The target was an M67 family peptidase from a Candidatus Bathyarchaeota archaeon.

Target sequence: MFVRIRESQIKLLIDEACCRNPIEACALLFGESSKDICFVKKVVVTPNILSSAIEFQISPELIVAELKKAETEGLELVGIFHSHPTTPYPSVVDLENMKLWVNVFWLIFSLTEGKIAVHLIRNKVLEEMELEIMS

Starting antibody Fv, with heavy (HC) and light (LC) chains each numbered sequentially: VH: EVQLLESGPELVRLGASVKVSCKASGYTYTGLAMYWVKQSHGKSLEWIGYIYPYDGVTSYNQKFKGKATLTVDKSSSTAFMHLNSLTSEDSAVYYCARRDYDSDTSGIFMYWGQGTSVTVSS VL: DIVMTQAAPSVPVTPGESVSISCRSSKSLFPWYGSTQLYWFLQRPGQSPQLLIYRASNRYSGVPDRFSGSGSGTAFTLRISKVEAEDVGVYYCMQRDQYPYTFGGGTKLDVK

Structure prediction before any mutation:
Amino acid sequence: MFVRIRESQIKLLIDEACCRNPIEACALLFGESSKDICFVKKVVVTPNILSSAIEFQISPELIVAELKKAETEGLELVGIFHSHPTTPYPSVVDLENMKLWVNVFWLIFSLTEGKIAVHLIRNKVLEEMELEIMS
Amino acid sequence: EVQLLESGPELVRLGASVKVSCKASGYTYTGLAMYWVKQSHGKSLEWIGYIYPYDGVTSYNQKFKGKATLTVDKSSSTAFMHLNSLTSEDSAVYYCARRDYDSDTSGIFMYWGQGTSVTVSS
Amino acid sequence: DIVMTQAAPSVPVTPGESVSISCRSSKSLFPWYGSTQLYWFLQRPGQSPQLLIYRASNRYSGVPDRFSGSGSGTAFTLRISKVEAEDVGVYYCMQRDQYPYTFGGGTKLDVK
Repeated sequence: MFVRIRESQIKLLIDEACCRNPIEACALLFGESSKDICFVKKVVVTPNILSSAIEFQISPELIVAELKKAETEGLELVGIFHSHPTTPYPSVVDLENMKLWVNVFWLIFSLTEGKIAVHLIRNKVLEEMELEIMS
Repeated sequence: EVQLLESGPELVRLGASVKVSCKASGYTYTGLAMYWVKQSHGKSLEWIGYIYPYDGVTSYNQKFKGKATLTVDKSSSTAFMHLNSLTSEDSAVYYCARRDYDSDTSGIFMYWGQGTSVTVSS
Repeated sequence: DIVMTQAAPSVPVTPGESVSISCRSSKSLFPWYGSTQLYWFLQRPGQSPQLLIYRASNRYSGVPDRFSGSGSGTAFTLRISKVEAEDVGVYYCMQRDQYPYTFGGGTKLDVK
């Protein structure tokens, strides 16, 4: 099982992570999912309303607005992006929040390692998903 | 078409303050940061800082902390840069610039204001 | 701070010839998933800067294909093939890899 994302989308997310550093950058990822593949079709960069280097929060009002907009385009929320100053793995806080987001993968970019990792909780188990970057 | 229109030239006295505006107009998809850049006569460009119009979050080049203050008025789509305690070293052309993107393609856009000349005189 | 150096303050060129403009960074700029944060701008006389090349090698929309960017690590090049009279101006490199963002000193293209 893996996540497909376009090169342009990854580059946009990295651009934003670099720009917001040291504040954690975040974004909503919309697309389509099947048994084996999540396709990211649309990236919405969002403010981190906590303005924090160690945690993030996206405005609930913004989430609702973007979910409604995506629904009209036939897209679903497939993932959440954020940046970390350290590793591309979920923090304890991230793990708690991931449990609230059913079938949503978390794409985490490490500003110091320069690496991306993709995570999903399935059957109450944290799994690292494969990432396929398409041109 | 997105355009950034800056306020007009400023002639100000030593020790005074000045406020430069940058109004965004035209079609945009989603706003990223508004950047401010200084260009002194005969010199290269210097990054001052940025502000995110959505939430007002700022970041400054340490060189300009205490000198520049960035704000935004969302209702008028206008960003502002306030320069205080002006000296002759503050005489320059000041640009606003905005990066934006298309949420469907993730293609990037970059727009520049026309520049605001600030001249500090005694 | 990452220092960006453009060793040549000006380069004379005859229309129709090719030219390369060099830019060096004091630290390696990492190519995180092909997103090397190195940019090239042109400032024509009396005008604002305009983006030519982003992420080291990507041409910005509307920029003619005679402009190309290359390089990695600490060394970057803007190449202009078949220079035209309208290419006159000052060319700046800029890095966005690390705060604060920093510009090179500029290279004036003197088109005869």

All structures and changes in binding described here were predicted, not measured.

## Step 1: HC G31L/LC W32Y

Versus the starting design, HC G31L/LC W32Y was predicted to be the stronger binder, and it became the running best. HC Gly31 had made no consistent contact, whereas leucine reached target Val45, Thr46, Pro47 and Leu62. LC Tyr32 kept the tryptophan's contacts with target Ile14, Cys18, Phe109 and Gly114. The added hydrophobic packing is a plausible cause, though neither mutation was tested alone.

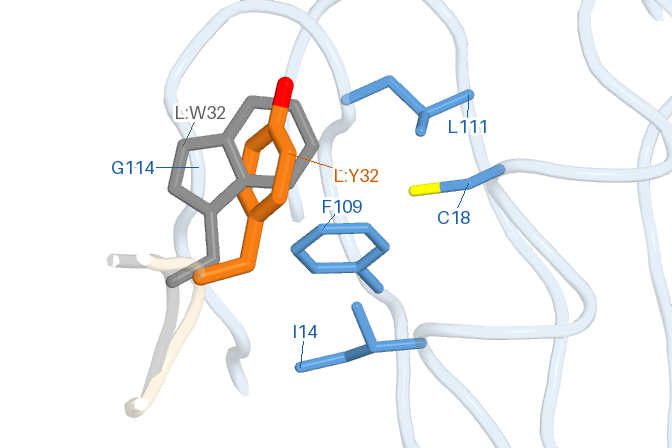
LC W32Y, with the old side chain gray, the new one orange, and target Ile14, Cys18 and Phe109 blue. Only one of the repeated predictions is pictured each time, with dashes for its possible hydrogen bonds; a bond that most other predictions lack is treated as absent in the text.

## Step 2: HC Y54H/LC R96Q

HC Y54H/LC R96Q was expected to leave the antibody far less able to bind and was dropped. The smaller HC His54 kept target Pro47 but lost Leu62. LC position 96 traded a hydrogen bond to the backbone of target Asp15 for one between its own backbone and target Lys11. HC Ser103 also lost its backbone pairing with target Val43, so the disturbance spread beyond the mutated sites.

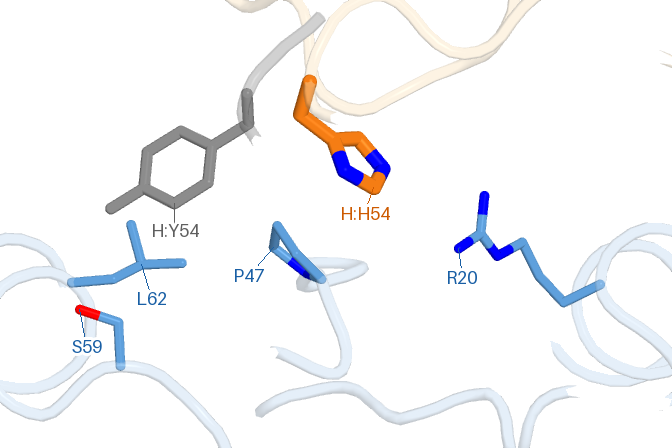
HC Y54H beside target Pro47, Ser59 and Leu62.

## Step 3: HC F109M/LC Y99N

HC F109M/LC Y99N underperformed the running best by a wide predicted margin. HC Phe109 had made no stable contact, and LC Tyr99 had only grazed target Asn21. The variant could not be placed reliably on the target, so contacts did not explain the loss.

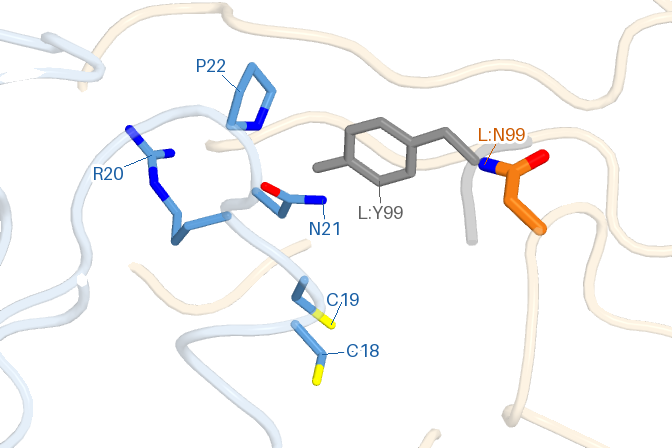
LC Y99N near target Cys19, Arg20 and Asn21.

## Step 4: LC R96Q/Y99N

LC R96Q/Y99N was computed to be affinity-enhancing and was carried forward. LC Gln96 gave up the arginine's bond to the backbone of target Asp15 and just brushed target Cys18 and Cys19, while LC Asn99 lost the tyrosine's slight contact. Nothing there explained the gain. Both mutations had appeared in losing pairs, a reminder that a combination says little about its individual members.

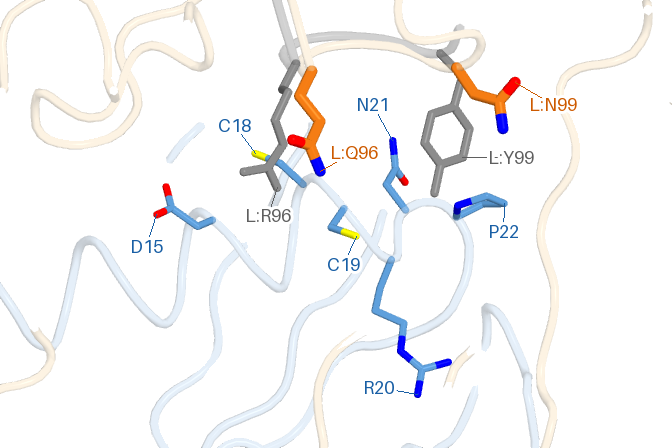
LC R96Q/Y99N with target Asp15, Cys18, Cys19 and Asn21.

## Step 5: HC L32F

Taken on its own, HC L32F appeared to strongly disfavor predicted binding. The leucine had rested against target Val45, and phenylalanine gave no trustworthy pose. The ring may have been too bulky for that spot.

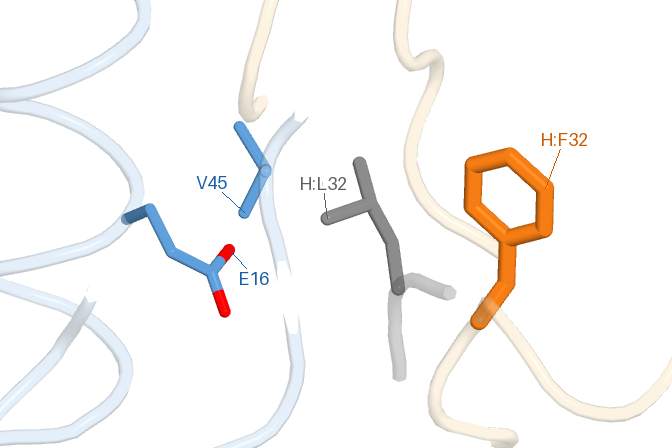
HC L32F laid onto the earlier design's pose, near target Glu16 and Val45.

## Step 6: LC F30L/Y33F

Versus the running best, LC F30L/Y33F was modelled as a much weaker binder. LC Phe30 had only skimmed target Gly114, but LC Tyr33 had sat among target Ile10, Ile14, Lys115, Ile116 and Ile133, hydrogen bonding to the Ile116 backbone. The variant's placement was uncertain, and neither mutation could be singled out.

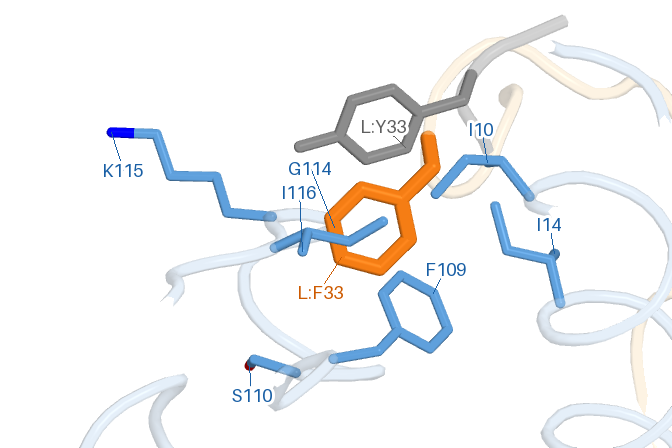
LC Y33F laid onto the earlier design's pose, among target Ile10, Ile14 and Ile116.

## Step 7: HC D104W/LC Q96M

HC D104W/LC Q96M was expected to leave binding about the same and was not kept. HC Asp104 had made a backbone hydrogen bond to target Arg6 while sitting near the like charge of target Glu73. Tryptophan instead lay against target Lys42, Glu73 and Leu75. LC Met96 lost the glutamine's light contacts. The two effects may have cancelled, or both may have been small.

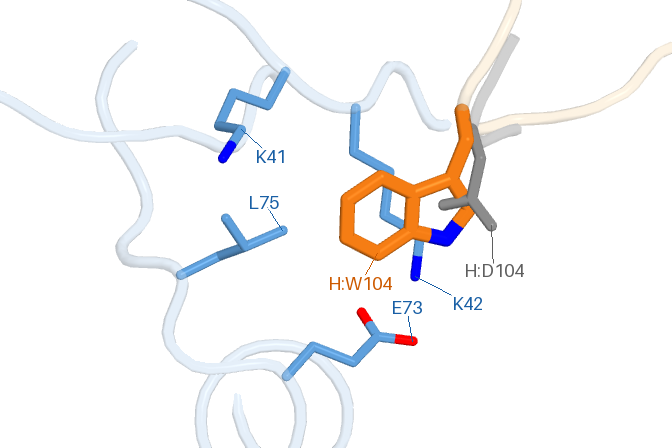
HC D104W beside target Lys42, Glu73 and Leu75.

## Step 8: LC Y33H

LC Y33H fell far short of the running best in the prediction. No dependable pose emerged, but a smaller, more polar ring would plausibly suit the target's isoleucine cluster less well than tyrosine had.

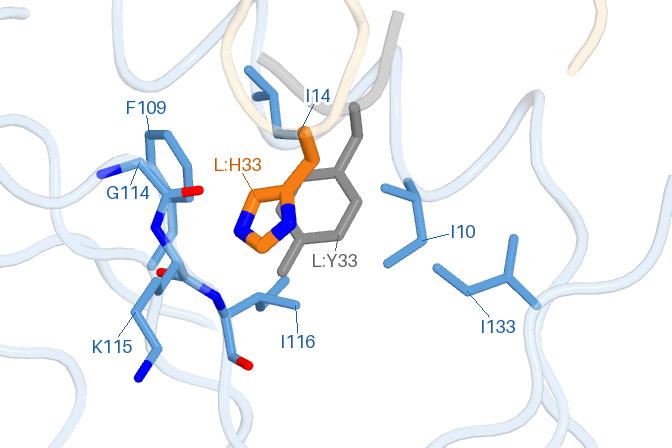
LC Y33H with target Ile10, Ile14, Ile116 and Ile133.

## Step 9: HC D55I

HC D55I was computed to be strongly affinity-reducing. The aspartate had lightly touched target Arg20, Pro47, Asn48 and Ile49, whereas isoleucine met target Ile116 in a different binding pose. An acidic residue near target Arg20 may have helped set the original orientation.

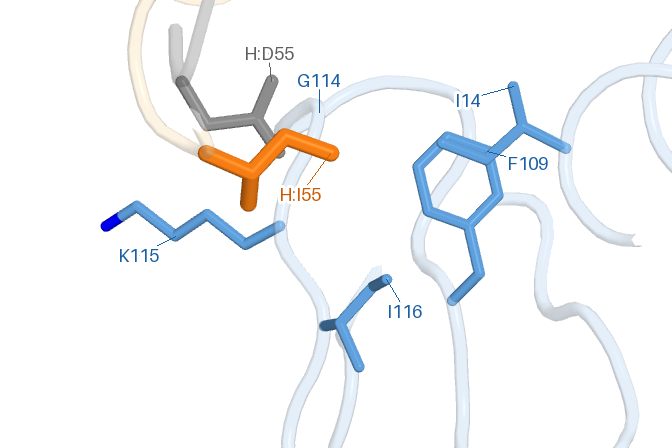
HC D55I near target Ile14 and Ile116, with the old binder laid onto the new pose.

## Step 10: LC Y101R

By itself, LC Y101R was predicted to disfavor binding heavily. Arginine kept the tyrosine's hydrogen bond to the backbone of target Cys19, and some packing was gained nearby. However, HC Tyr50, Ser103 and Asp104 lost their hydrogen bonds to target Cys19, Val43 and Arg6, respectively. Accommodating the long, charged side chain may have shifted the HC.

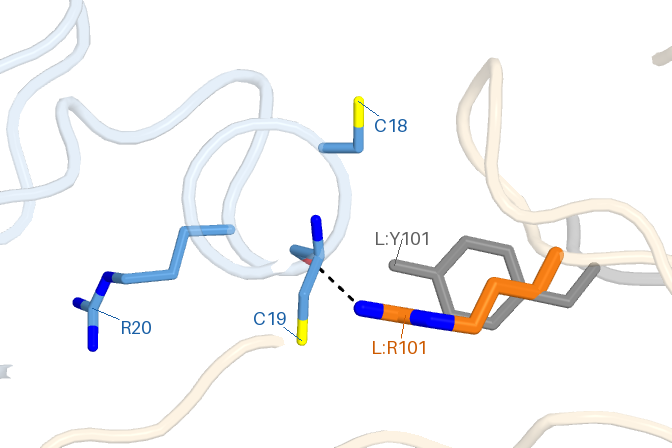
LC Y101R beside target Cys18, Cys19 and Arg20.

## Step 11: HC Y35W/LC Y33H

Against the running best, HC Y35W/LC Y33H was predicted to bind far more weakly. HC Trp35 lost the tyrosine's faint contact with target Cys19. LC His33 retained only target Ile133, losing the other packing and the bond to target Ile116. That agreed with step 8, although the tryptophan's share remained unknown.

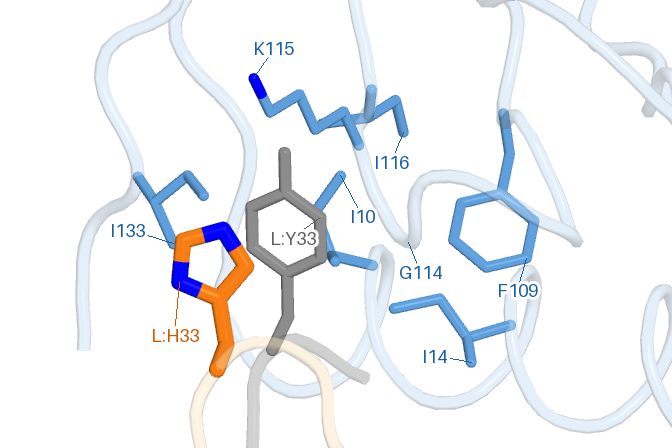
LC Y33H shown against target Ile14, Ile116 and Ile133.

## Step 12: LC Y101P

LC Y101P was expected to leave the antibody better able to bind, and it became the running best. Proline made no lasting contact, giving up the bond to the backbone of target Cys19. Instead, LC Asn99 bonded to the backbones of target Cys19 and Asn21, and LC Gln96 settled against that cysteine as HC Tyr50 left it. The benefit was probably indirect, through a reshaped CDR-L3.

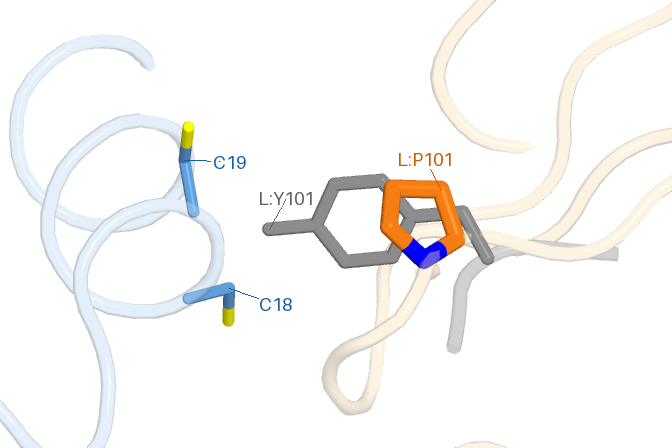
LC Y101P near target Cys18 and Cys19.

## Step 13: LC Y32R/Y33W

LC Y32R/Y33W underperformed the new running best in modelled binding. LC Arg32 kept most of the tyrosine's contacts but lost target Ile14. LC Trp33 stayed among the isoleucines and reached target Leu131, but lost target Lys115 and the Ile116 backbone bond. Either change could have been responsible.

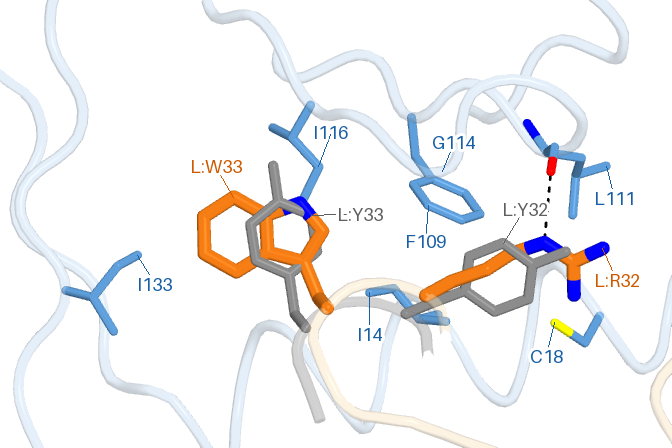
LC Y32R/Y33W with target Ile14, Phe109, Ile116 and Ile133.

## Step 14: HC L31Y/LC S35D

HC L31Y/LC S35D was computed to be roughly affinity-neutral and was not adopted. HC Tyr31 kept target Pro47 and Leu62, adding Val44, Val45 and a hydrogen bond to Glu66. LC Asp35 exchanged the serine's bond to target Asp15 for a salt bridge with target Lys11. Placing an acid near target Asp15 may have offset the extra contacts.

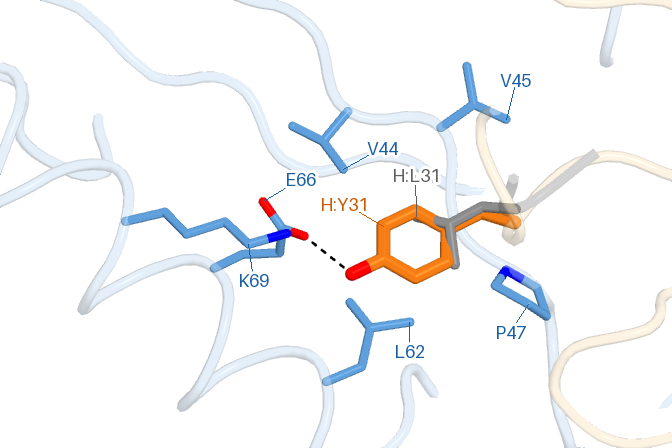
HC L31Y among target Val45, Pro47, Leu62 and Glu66.

## Step 15: HC I108P

Taken alone, HC I108P appeared to disfavor binding in the prediction. The isoleucine had made only marginal contact with target Leu12 and Asp15, and proline made none consistently. HC Ser103 also lost its hold on target Lys42 and Val43, suggesting that proline distorted CDR-H3.

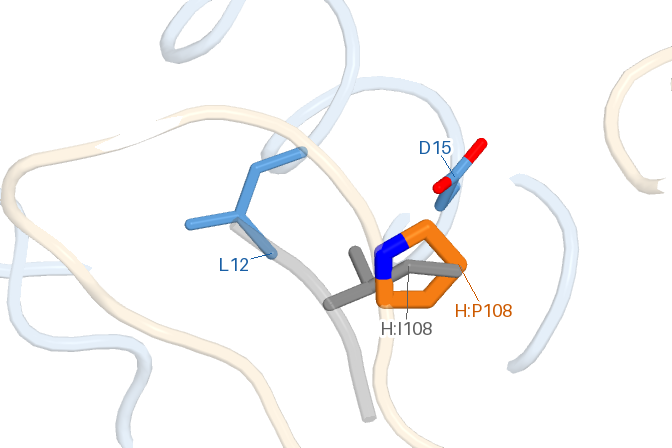
HC I108P near target Leu12 and Asp15.

## Step 16: LC Y33F

LC Y33F was predicted to bind about as well as the running best, so tyrosine stayed. Phenylalanine lost the bond to target Ile116 but kept all the packing and added target Phe109. The ring therefore seemed to matter more than the hydroxyl. This pointed toward LC F30L, or the pairing, as the problem in step 6, though the background had since changed.

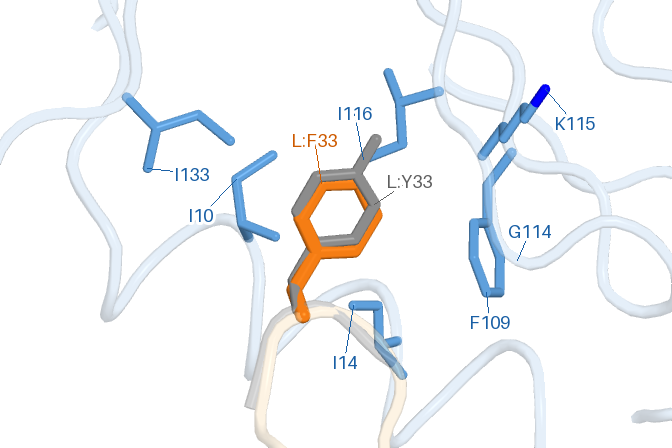
LC Y33F among target Ile10, Ile14, Phe109 and Ile116.

## Step 17: HC Y35N

HC Y35N was expected to leave the antibody less able to bind. The tyrosine had by now been packing against target Cys19, which the shorter asparagine apparently could not reach. The backbone bond between HC Ser103 and target Val43 disappeared too.

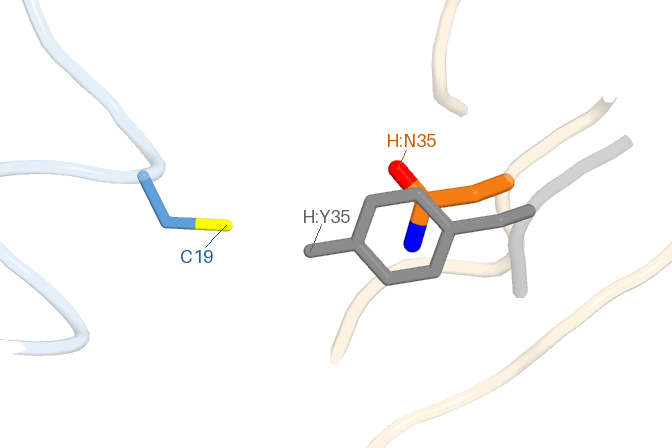
HC Y35N beside target Cys19.

## The resulting design

The overall best came from step 12 and carried HC G31L with LC W32Y/R96Q/Y99N/Y101P. It was predicted to bind far better than the start, with a confidently modelled interface.

Final sequence: VH: EVQLLESGPELVRLGASVKVSCKASGYTYTLLAMYWVKQSHGKSLEWIGYIYPYDGVTSYNQKFKGKATLTVDKSSSTAFMHLNSLTSEDSAVYYCARRDYDSDTSGIFMYWGQGTSVTVSS VL: DIVMTQAAPSVPVTPGESVSISCRSSKSLFPYYGSTQLYWFLQRPGQSPQLLIYRASNRYSGVPDRFSGSGSGTAFTLRISKVEAEDVGVYYCMQQDQNPPTFGGGTKLDVK

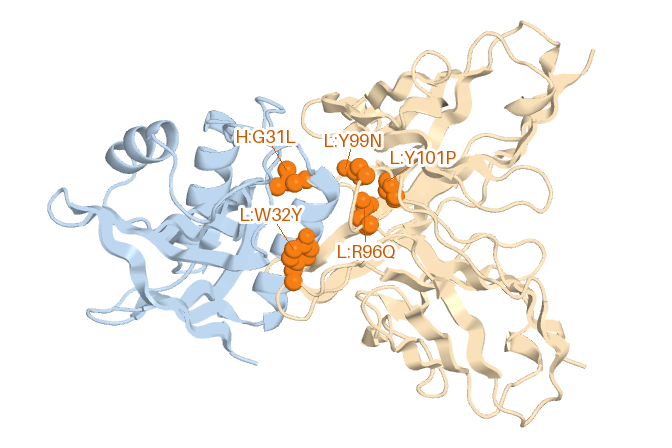
The final complex, with the target pale blue, the binder pale orange and the mutated side chains as orange spheres.

## What the predictions favor

On the LC, the predictions favor aromatic rings at positions 32 and 33 over the hydrophobic patch around target Ile14, Phe109 and Ile116. Tyrosine or phenylalanine suited LC 33, while histidine did not. LC Ser35, Gln37 and Arg55 supplied polar partners for target Asp15, though none was tested alone. In CDR-L3, the favored set was LC Gln96, Asn99 and Pro101, with the asparagine bonding to the target backbone.

On the HC, they favor leucine at 32 against target Val45 and tyrosine at 35 against target Cys19. HC Leu31 and Tyr54 covered target Pro47 and Leu62, although the evidence for them came from paired mutations. The backbone pairing of HC Ser103 with target Val43 looks worth preserving, since several losing variants broke it. The predictions argue against phenylalanine at HC 32, asparagine at HC 35, isoleucine in place of HC Asp55, proline at HC 108 and arginine at LC 101.